Engineer: Here are the two sequences we're working from. The target is a 3-hydroxyacyl-CoA dehydrogenase C-terminal domain-containing protein from Bacteria, perhaps one domain of a longer chain.
Target: MFGVADFQDIDRAAKGALRHPMGPFELMDLVGVDVAYLVRMAEYEQTGDEASKPHPVLAAKYATGDYGRKTGKGWYDYSE
The binder is a 91-residue minibinder, and it is the first template.
Starting binder: SRYPLEILAYLRGDTLFVNLFYDDPEGNLGVMFDDIEVDPDASAEEVAEAIIEHFRDELGLEKRRPQVIEVPYDDEERPLRPFSFLFKDIN

Predicted complex (target, then binder):
Amino acid sequence: MFGVADFQDIDRAAKGALRHPMGPFELMDLVGVDVAYLVRMAEYEQTGDEASKPHPVLAAKYATGDYGRKTGKGWYDYSE
Amino acid sequence: SRYPLEILAYLRGDTLFVNLFYDDPEGNLGVMFDDIEVDPDASAEEVAEAIIEHFRDELGLEKRRPQVIEVPYDDEERPLRPFSFLFKDIN
């Protein structure tokens, strides 16, 4: 329901309401934003479906190198 | 499309925690999440099958093979098996 600006609240809901150990955006930072981006681009390249293109925020993080835990920053900041 | 364009999951113990990402009508990144009981040693293919079976109506899939990638994870503190895959609605 909520967009990118509410990602912390989304993670809090998954952990608080569903008791998931990790929220979806924390998980994306664990998996790698670059992995999520490239998987979606591969689907786009294979299908030609414009709807498969990565979300602009995901594309922006890919372009800036904010890939998650492995780079120190993704949706969250891990450098400190 | 209101169907998920990307799925990220992780298996911890006998529970597979699933997150379905999609674009909402306002252009934000939406998420649906749930969990499924599965064998702790389930293969990546069995994980994909469990997700497809559990979310069949939400995914709208008929003739798509999911691309499933088990993500390498160093489990020094907690054992878990992360997965990335993408389902695309074809029809």
What does the site look like?

Analyst: It is mostly helical, with a few loops. The target's I10, A14, L18, P24, F25, L27 and M28 give a greasy surface, met by the binder's L8, Y10, F21, V31 and F33. Further along, the target's R40 and E43 bring charge, facing the binder's D23 and R64. The target's H20 and H55 sit in loops, near the binder's D35 and G27. All of this is computed, not measured: structures come from a prediction model, and each effect from comparing how well it rates the modelled interfaces.

Engineer: Start with F17S+E76P, one substitution in strand 2 and one in a loop. Would you expect this variant to help the binder engage the target?

Analyst: No, predicted engagement seems unaffected, so the template stays. F17 packs against the target's H20 and P21, while S17 only grazes H20. Position 76 has no steady target contact either way. The binder's D23 also loses its salt bridge with the target's R40, but L8, F33 and Y73 each pick up a contact, which may offset the losses.

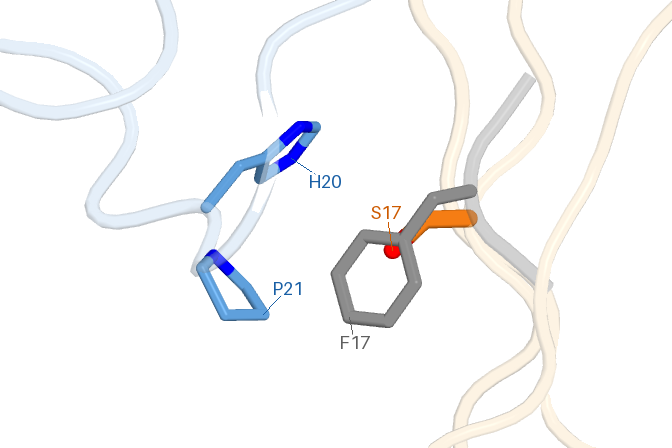
Close-up of F17S, with the old side chain in gray, the new one in orange and the target's H20 and P21 in blue. Throughout, dashed lines are the polar contacts of just the one model drawn; the text counts only contacts that most of the models share.

Engineer: From the same template, take L8I+F21R+V31I, across strands 1, 2 and 3. Is binding gained or reduced?

Analyst: Reduced, and by a large margin in the prediction; the template stands. L8 packs on the target's L27 and M28, F21 on P24, F25 and M28, and V31 on I10, P24 and F25. The model can't settle on a placement for the variant, so there are no new contacts to trust. A likely reason is F21R, which brings a positive charge to a greasy patch, though the three substitutions can't be separated.

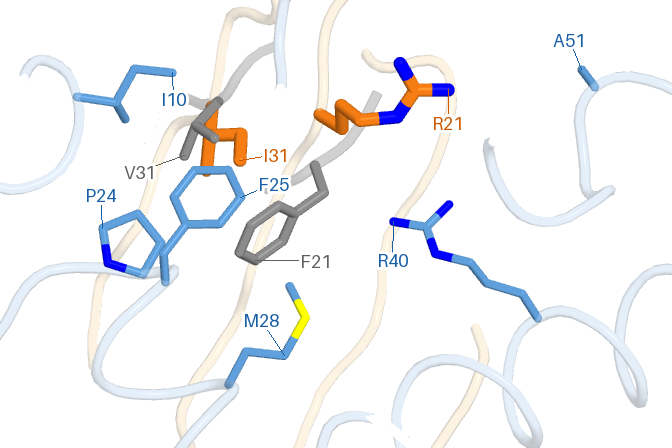
Close-up of V31I and F21R, with the target's I10, P24, F25, M28, R40 and A51.

Engineer: Now F17D+F21A+K88H, the first two in strand 2 and the last in strand 5. What's that likely to do to binding?

Analyst: Likely diminish it, again by a lot as modelled, so the template is kept. Both phenylalanines pack on the target, F17 on H20 and P21, F21 on P24, F25 and M28. K88 has no steady contact to lose. Here too the predicted pose is unreliable. Two aromatic side chains give way to smaller ones, one of them charged, and the lost greasy surface probably matters, but the blame can't be divided.

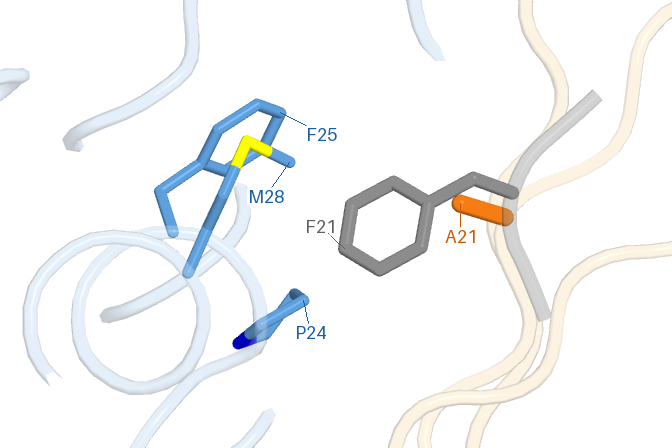
Close-up of F21A, with the target's P24, F25 and M28.

Engineer: L5V+F33K changes strand 1 and strand 3. How would it alter the interaction with the target?

Analyst: It would weaken it, according to the prediction, and the template doesn't change. K33 still reaches the target's A14, L18 and P24, as F33 does, and adds H20. But a charged side chain is a poor match for that largely greasy pocket, which may be the cost. L5 packs on the target's R40 and A51; V5 packs on H55 instead, and its backbone hydrogen-bonds to R40. The binder's D23 swaps its salt bridge with R40 for a hydrogen bond to H55.

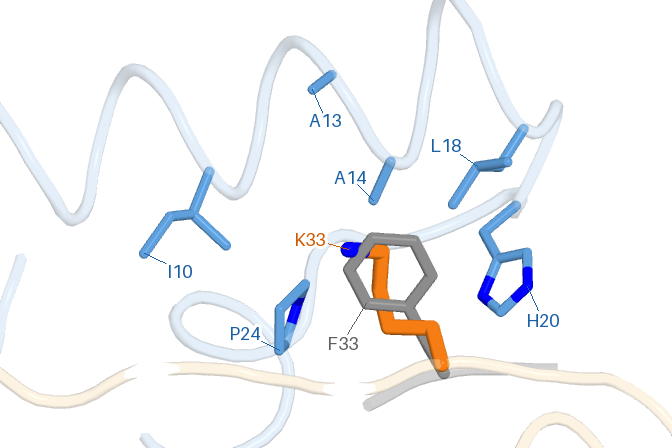
Close-up of F33K, with the target's I10, A13, A14, L18, H20 and P24.

Engineer: Next, N19V+V71I+L86S, in strand 2, a loop and strand 5. Does this variant help engagement?

Analyst: Neither help nor harm is predicted, so the template remains. V19 keeps N19's contact with the target's P24 and adds L27. I71 packs on V31 just as V71 does. S86 holds on to V39 but loses E43. Elsewhere, the binder's D35 gives up its hydrogen bond to the target's H20. Small gains and losses may simply cancel.

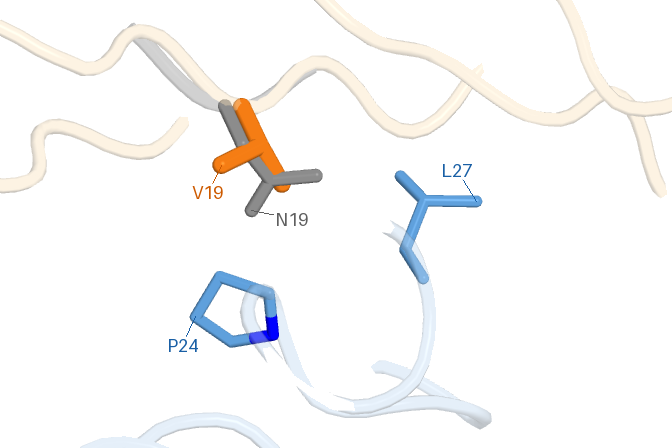
Close-up of N19V, with the target's P24 and L27.

Engineer: E6K+Q67L, then: strand 1 and strand 4. Gained or reduced?

Analyst: Reduced, the model predicts, and the template carries on. E6 packs on the target's A36. K6 does too, and its side chain adds a hydrogen bond to A36's backbone, so the local contacts look richer. Position 67 touches nothing steadily in either version. The likelier problem is charge: the substitution puts a positive side chain in the neighborhood of the target's positive R40. The binder's D23 also loses its salt bridge with R40.

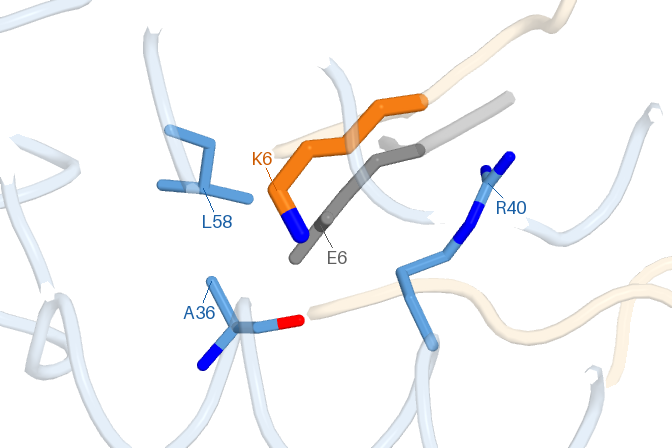
Close-up of E6K, with the target's A36, R40 and L58.

Engineer: What is L8Y+F33I+K88R likely to do, with changes in strands 1, 3 and 5?

Analyst: Likely nothing, on the prediction, so the template isn't replaced. Y8 keeps the target's L27 and trades M28 for V31 and A36. I33 stays on L18 and P24, swapping A14 for H20. R88 gains salt bridges with the target's E43 and D49 and a hydrogen bond to S52, where K88 has no steady contact. Against that, the binder's L29 and V31 both lose the target's F25, which may be why the new charge pairs bring no net gain.

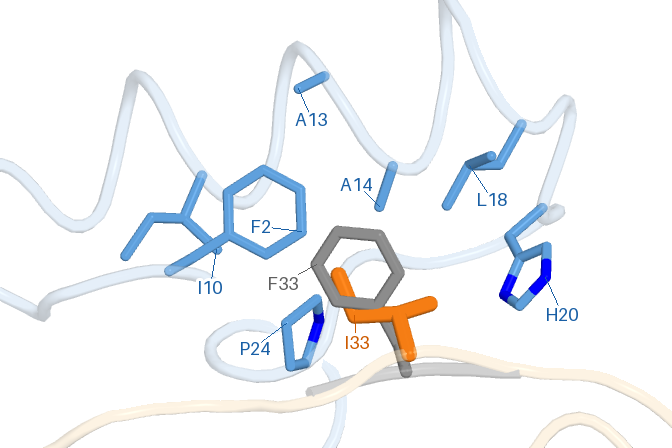
Close-up of F33I, with the target's F2, I10, A13, A14, L18, H20 and P24.

Engineer: And N19F+F21T, two substitutions in strand 2. How would they change the interaction?

Analyst: They would weaken it, as predicted, and the template holds. F19 reaches more of the target than N19 does, packing on H20 and L27 as well as P24. T21, however, only brushes M28 and R40, where F21 packs on P24, F25 and M28. Losing that aromatic surface probably outweighs what F19 adds, though the pair was modelled together.

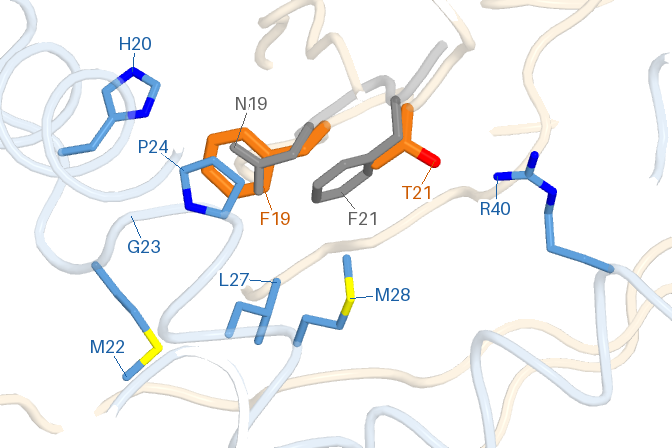
Close-up of N19F and F21T, with the target's H20, M22, G23, P24, L27, M28 and R40.

Engineer: Y3R+P4D+D23T changes two loop positions near the start of the chain and one in strand 2. Should it help?

Analyst: Yes, it should help: engagement is predicted to improve, and this variant becomes the template. Y3 and P4 have no steady target contact. R3 forms a salt bridge with the target's D49 and packs on A51. D4 hydrogen-bonds to S52, and its backbone does the same with R40, though its negative charge sits close to D49's. T23 gives up D23's salt bridge with R40 and packs on H55, while the binder's E6 now pairs with R40 and K88 with E43. The extra opposite-charge pairs plausibly drive the gain, but no single substitution can claim it.

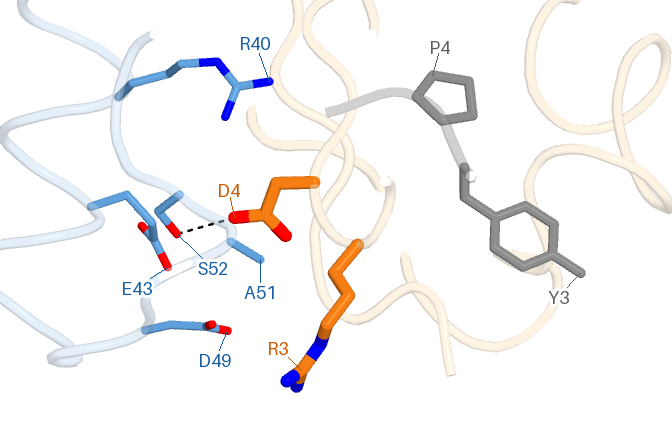
Close-up of P4D and Y3R, with the old binder laid onto the new pose and the target's R40, E43, D49, A51 and S52.

Engineer: On that new template, try Y10W+L11Q+N19P, in strands 1 and 2. Is binding gained or reduced?

Analyst: Reduced, with a large predicted drop, so the new template stays. The contacts don't explain it well. W10 keeps everything Y10 has, namely the target's P21, M22 and L27 and a side-chain hydrogen bond to M22's backbone, and adds H20. P19 keeps P24 and adds L27, and position 11 has no steady contact. The binder's D4 does lose its hydrogen bond to S52. Proline often disturbs a strand, so N19P is a suspect, but no more than that.

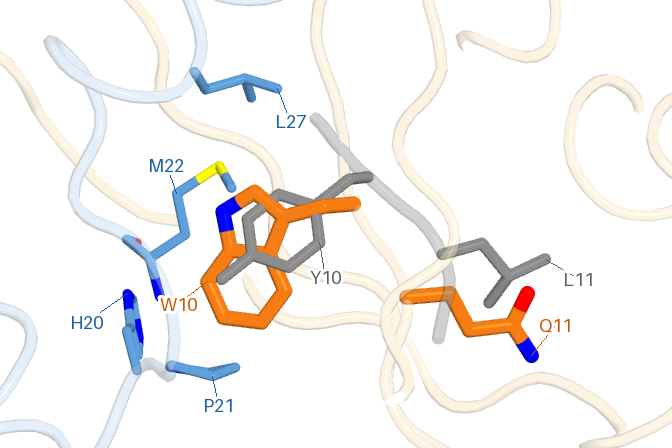
Close-up of Y10W and L11Q, with the target's H20, P21, M22 and L27.

Engineer: L29I+Q67E+L80Y touches strand 3, strand 4 and a loop. What's the likely effect?

Analyst: It likely diminishes binding, by prediction, and the template is unchanged. I29 still packs on the target's F25, H55 and W75, but it loses V4 and the backbone hydrogen bond that L29 makes to H55. That lost bond may account for some of the drop. Y80 packs on the target's M22, which L80 only brushes, and position 67 has no steady contact.

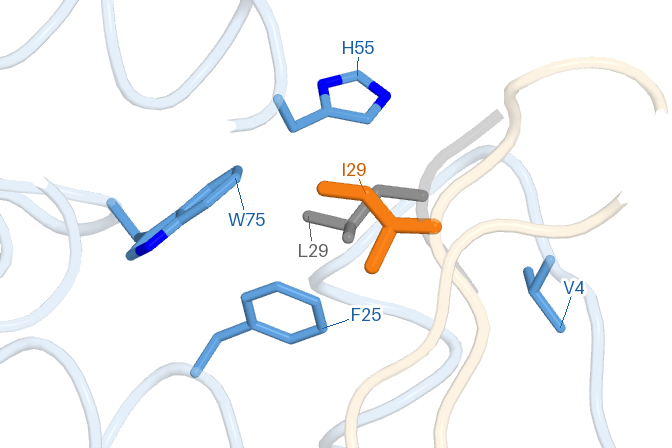
Close-up of L29I, with the target's V4, F25, H55 and W75.

Engineer: How would F33V+Q67R, in strands 3 and 4, change the interaction?

Analyst: It would strengthen it, the model predicts, so this variant is the new template. F33 packs on the target's I10, A14, L18 and P24. V33 keeps L18 and P24, gains H20 and lets go of the other two. R67 lightly touches V39, A42 and E43, where Q67 has no steady contact. Perhaps the smaller side chain fits this pocket with less crowding, but the variant doesn't show which substitution matters more.

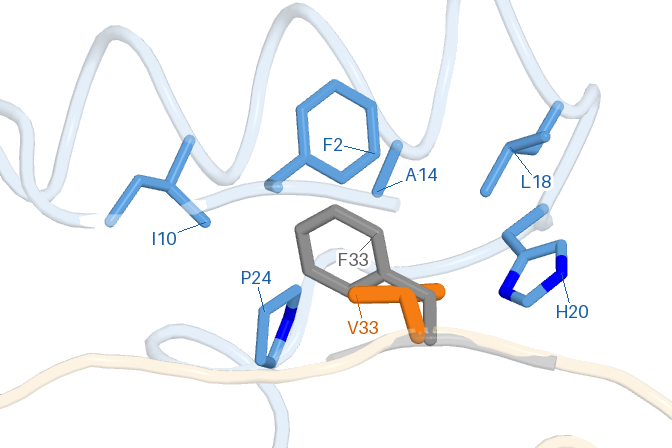
Close-up of F33V, with the target's F2, I10, A14, L18, H20 and P24.

Engineer: With V33 and R67 in place, consider R2P+L8M, in a loop and strand 1. Would it help?

Analyst: No, it should hinder engagement, as modelled, and the template stays. That isn't obvious from the contacts: M8 keeps the target's L27 and M28 and adds V31 and A36. P2 loses only R2's faint touch on A51. Elsewhere, the binder's E6 and L86 stop packing on R40, which fits the direction without fully explaining it.

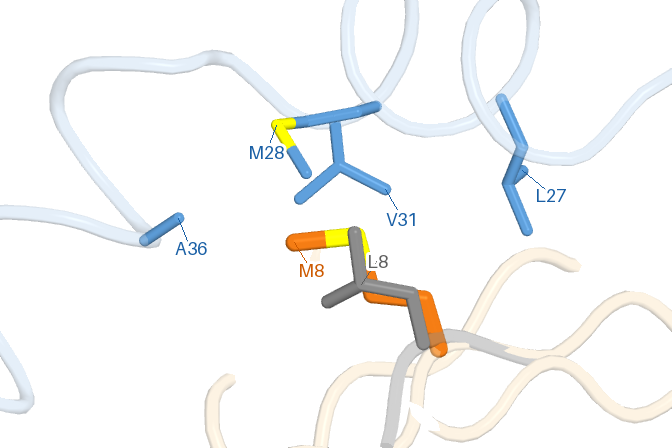
Close-up of L8M, with the target's L27, M28, V31 and A36.

Engineer: G30Y+D34T puts both substitutions in strand 3. Gained or reduced?

Analyst: Reduced, and the predicted loss is large; the template is retained. Y30 packs on the target's M1, a contact G30 lacks, while T34 grazes H20 just as D34 does. Meanwhile the binder's E6 no longer packs on A36 or R40, and L29 loses its backbone hydrogen bond to H55. A bulky ring in place of glycine may well push the strand out of its preferred position.

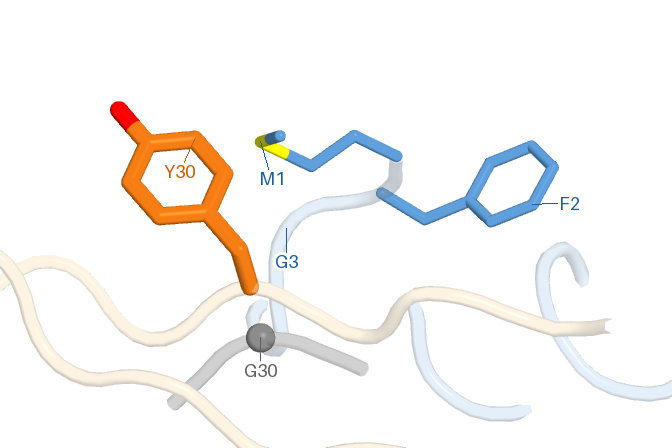
Close-up of G30Y, with the target's M1, F2 and G3.

Engineer: Now D4P+F17Y+N19S, which restores the original proline at position 4 and changes two residues in strand 2. What's it likely to do?

Analyst: Likely weaken binding, on the prediction, leaving the template as it is. P4 keeps the backbone hydrogen bond to the target's R40 but loses D4's hydrogen bond to S52, along with the close approach to D49's like charge. Y17 still packs on H20 and P21, and S19 on P24. The missing bond to S52 is the clearest change, though the other two substitutions may contribute.

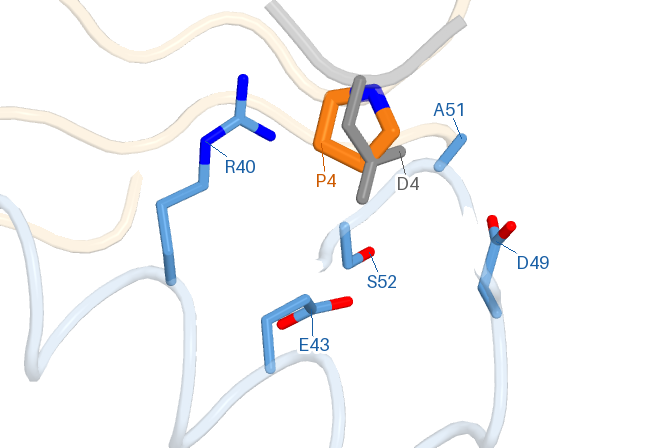
Close-up of D4P, with the target's R40, E43, D49, A51 and S52.

Engineer: D24I+D34Y swaps two acids, in strands 2 and 3, for larger, less polar residues. How does the interaction change?

Analyst: It would weaken considerably in the prediction, so the template is kept. Neither site does much directly: I24 grazes the target's G3, where D24 has no steady contact, and Y34 grazes H20 as D34 does. The visible losses are nearby, in L29's backbone hydrogen bond to H55 and D35's hydrogen bond to H20. Losing both polar contacts fits the direction, if perhaps not the full size, of the drop.

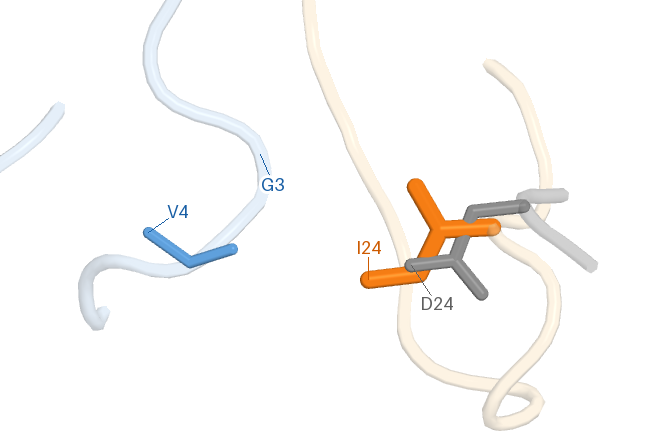
Close-up of D24I, with the target's G3 and V4.

Engineer: And F17N+V33W, in strands 2 and 3?

Analyst: Expect binding to be reduced, by a wide predicted margin; the template stands. N17 hydrogen-bonds to the target's H20 and packs on it, but no longer packs on P21 as F17 does. W33 leaves V33's partners L18, H20 and P24 and packs on A13 and A14 instead. Tryptophan is probably too large for the place valine occupies, though F17N may add to the damage.

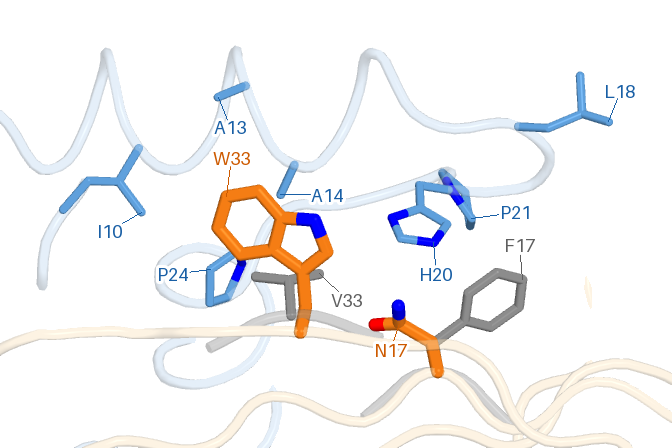
Close-up of V33W and F17N, with the target's I10, A13, A14, L18, H20, P21 and P24.

Engineer: So which design comes out on top?

Analyst: The template with Y3R, P4D, D23T, F33V and Q67R, which is predicted to bind far better than the starting binder. Whether it really binds is unknown.
Best design: SRRDLEILAYLRGDTLFVNLFYTDPEGNLGVMVDDIEVDPDASAEEVAEAIIEHFRDELGLEKRRPRVIEVPYDDEERPLRPFSFLFKDIN

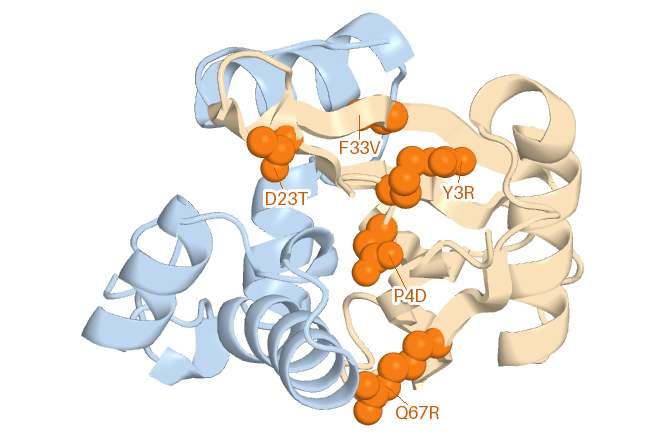
The whole complex, with the target in pale blue, the binder in pale orange and the side chains that differ from the start as orange spheres.

Engineer: What, then, does this target want from a binder?

Analyst: The predictions favor a greasy core with charge placed around it. At the center, the binder's F21 covers the target's P24, F25 and M28. Arginine, alanine and threonine there all appear in weakened variants, always with companions, so a large aromatic looks the safest choice. Position 33 favors a modest greasy side chain: valine is in the best design, isoleucine is in a neutral variant, and lysine and tryptophan are in weakened ones.

Around that core, the predictions favor keeping L8, Y10 and V31. Extra contacts alone are a poor guide, since L8M and Y10W both gain some in variants that lose ground. F17 suits the target's H20 and P21; serine is tolerated in one variant, while aspartate, asparagine and tyrosine all occur in weaker ones. N19 is also best left alone, although valine appears harmless.

At the charged edge, an acid at position 6 suits the target's R40, and a base at position 88 suits E43. D4 can hydrogen-bond to S52, despite sitting near D49's like charge. R3 pairs with D49 when first introduced, but that isn't a steady contact in the best design, so its value is less certain. In strand 3, the predictions favor keeping G30 small and preserving L29's backbone hydrogen bond to H55. Above all, avoid putting charge into the greasy center or excess bulk into position 33. Most of these substitutions were modelled in groups, so each lesson is a lean, not a proof.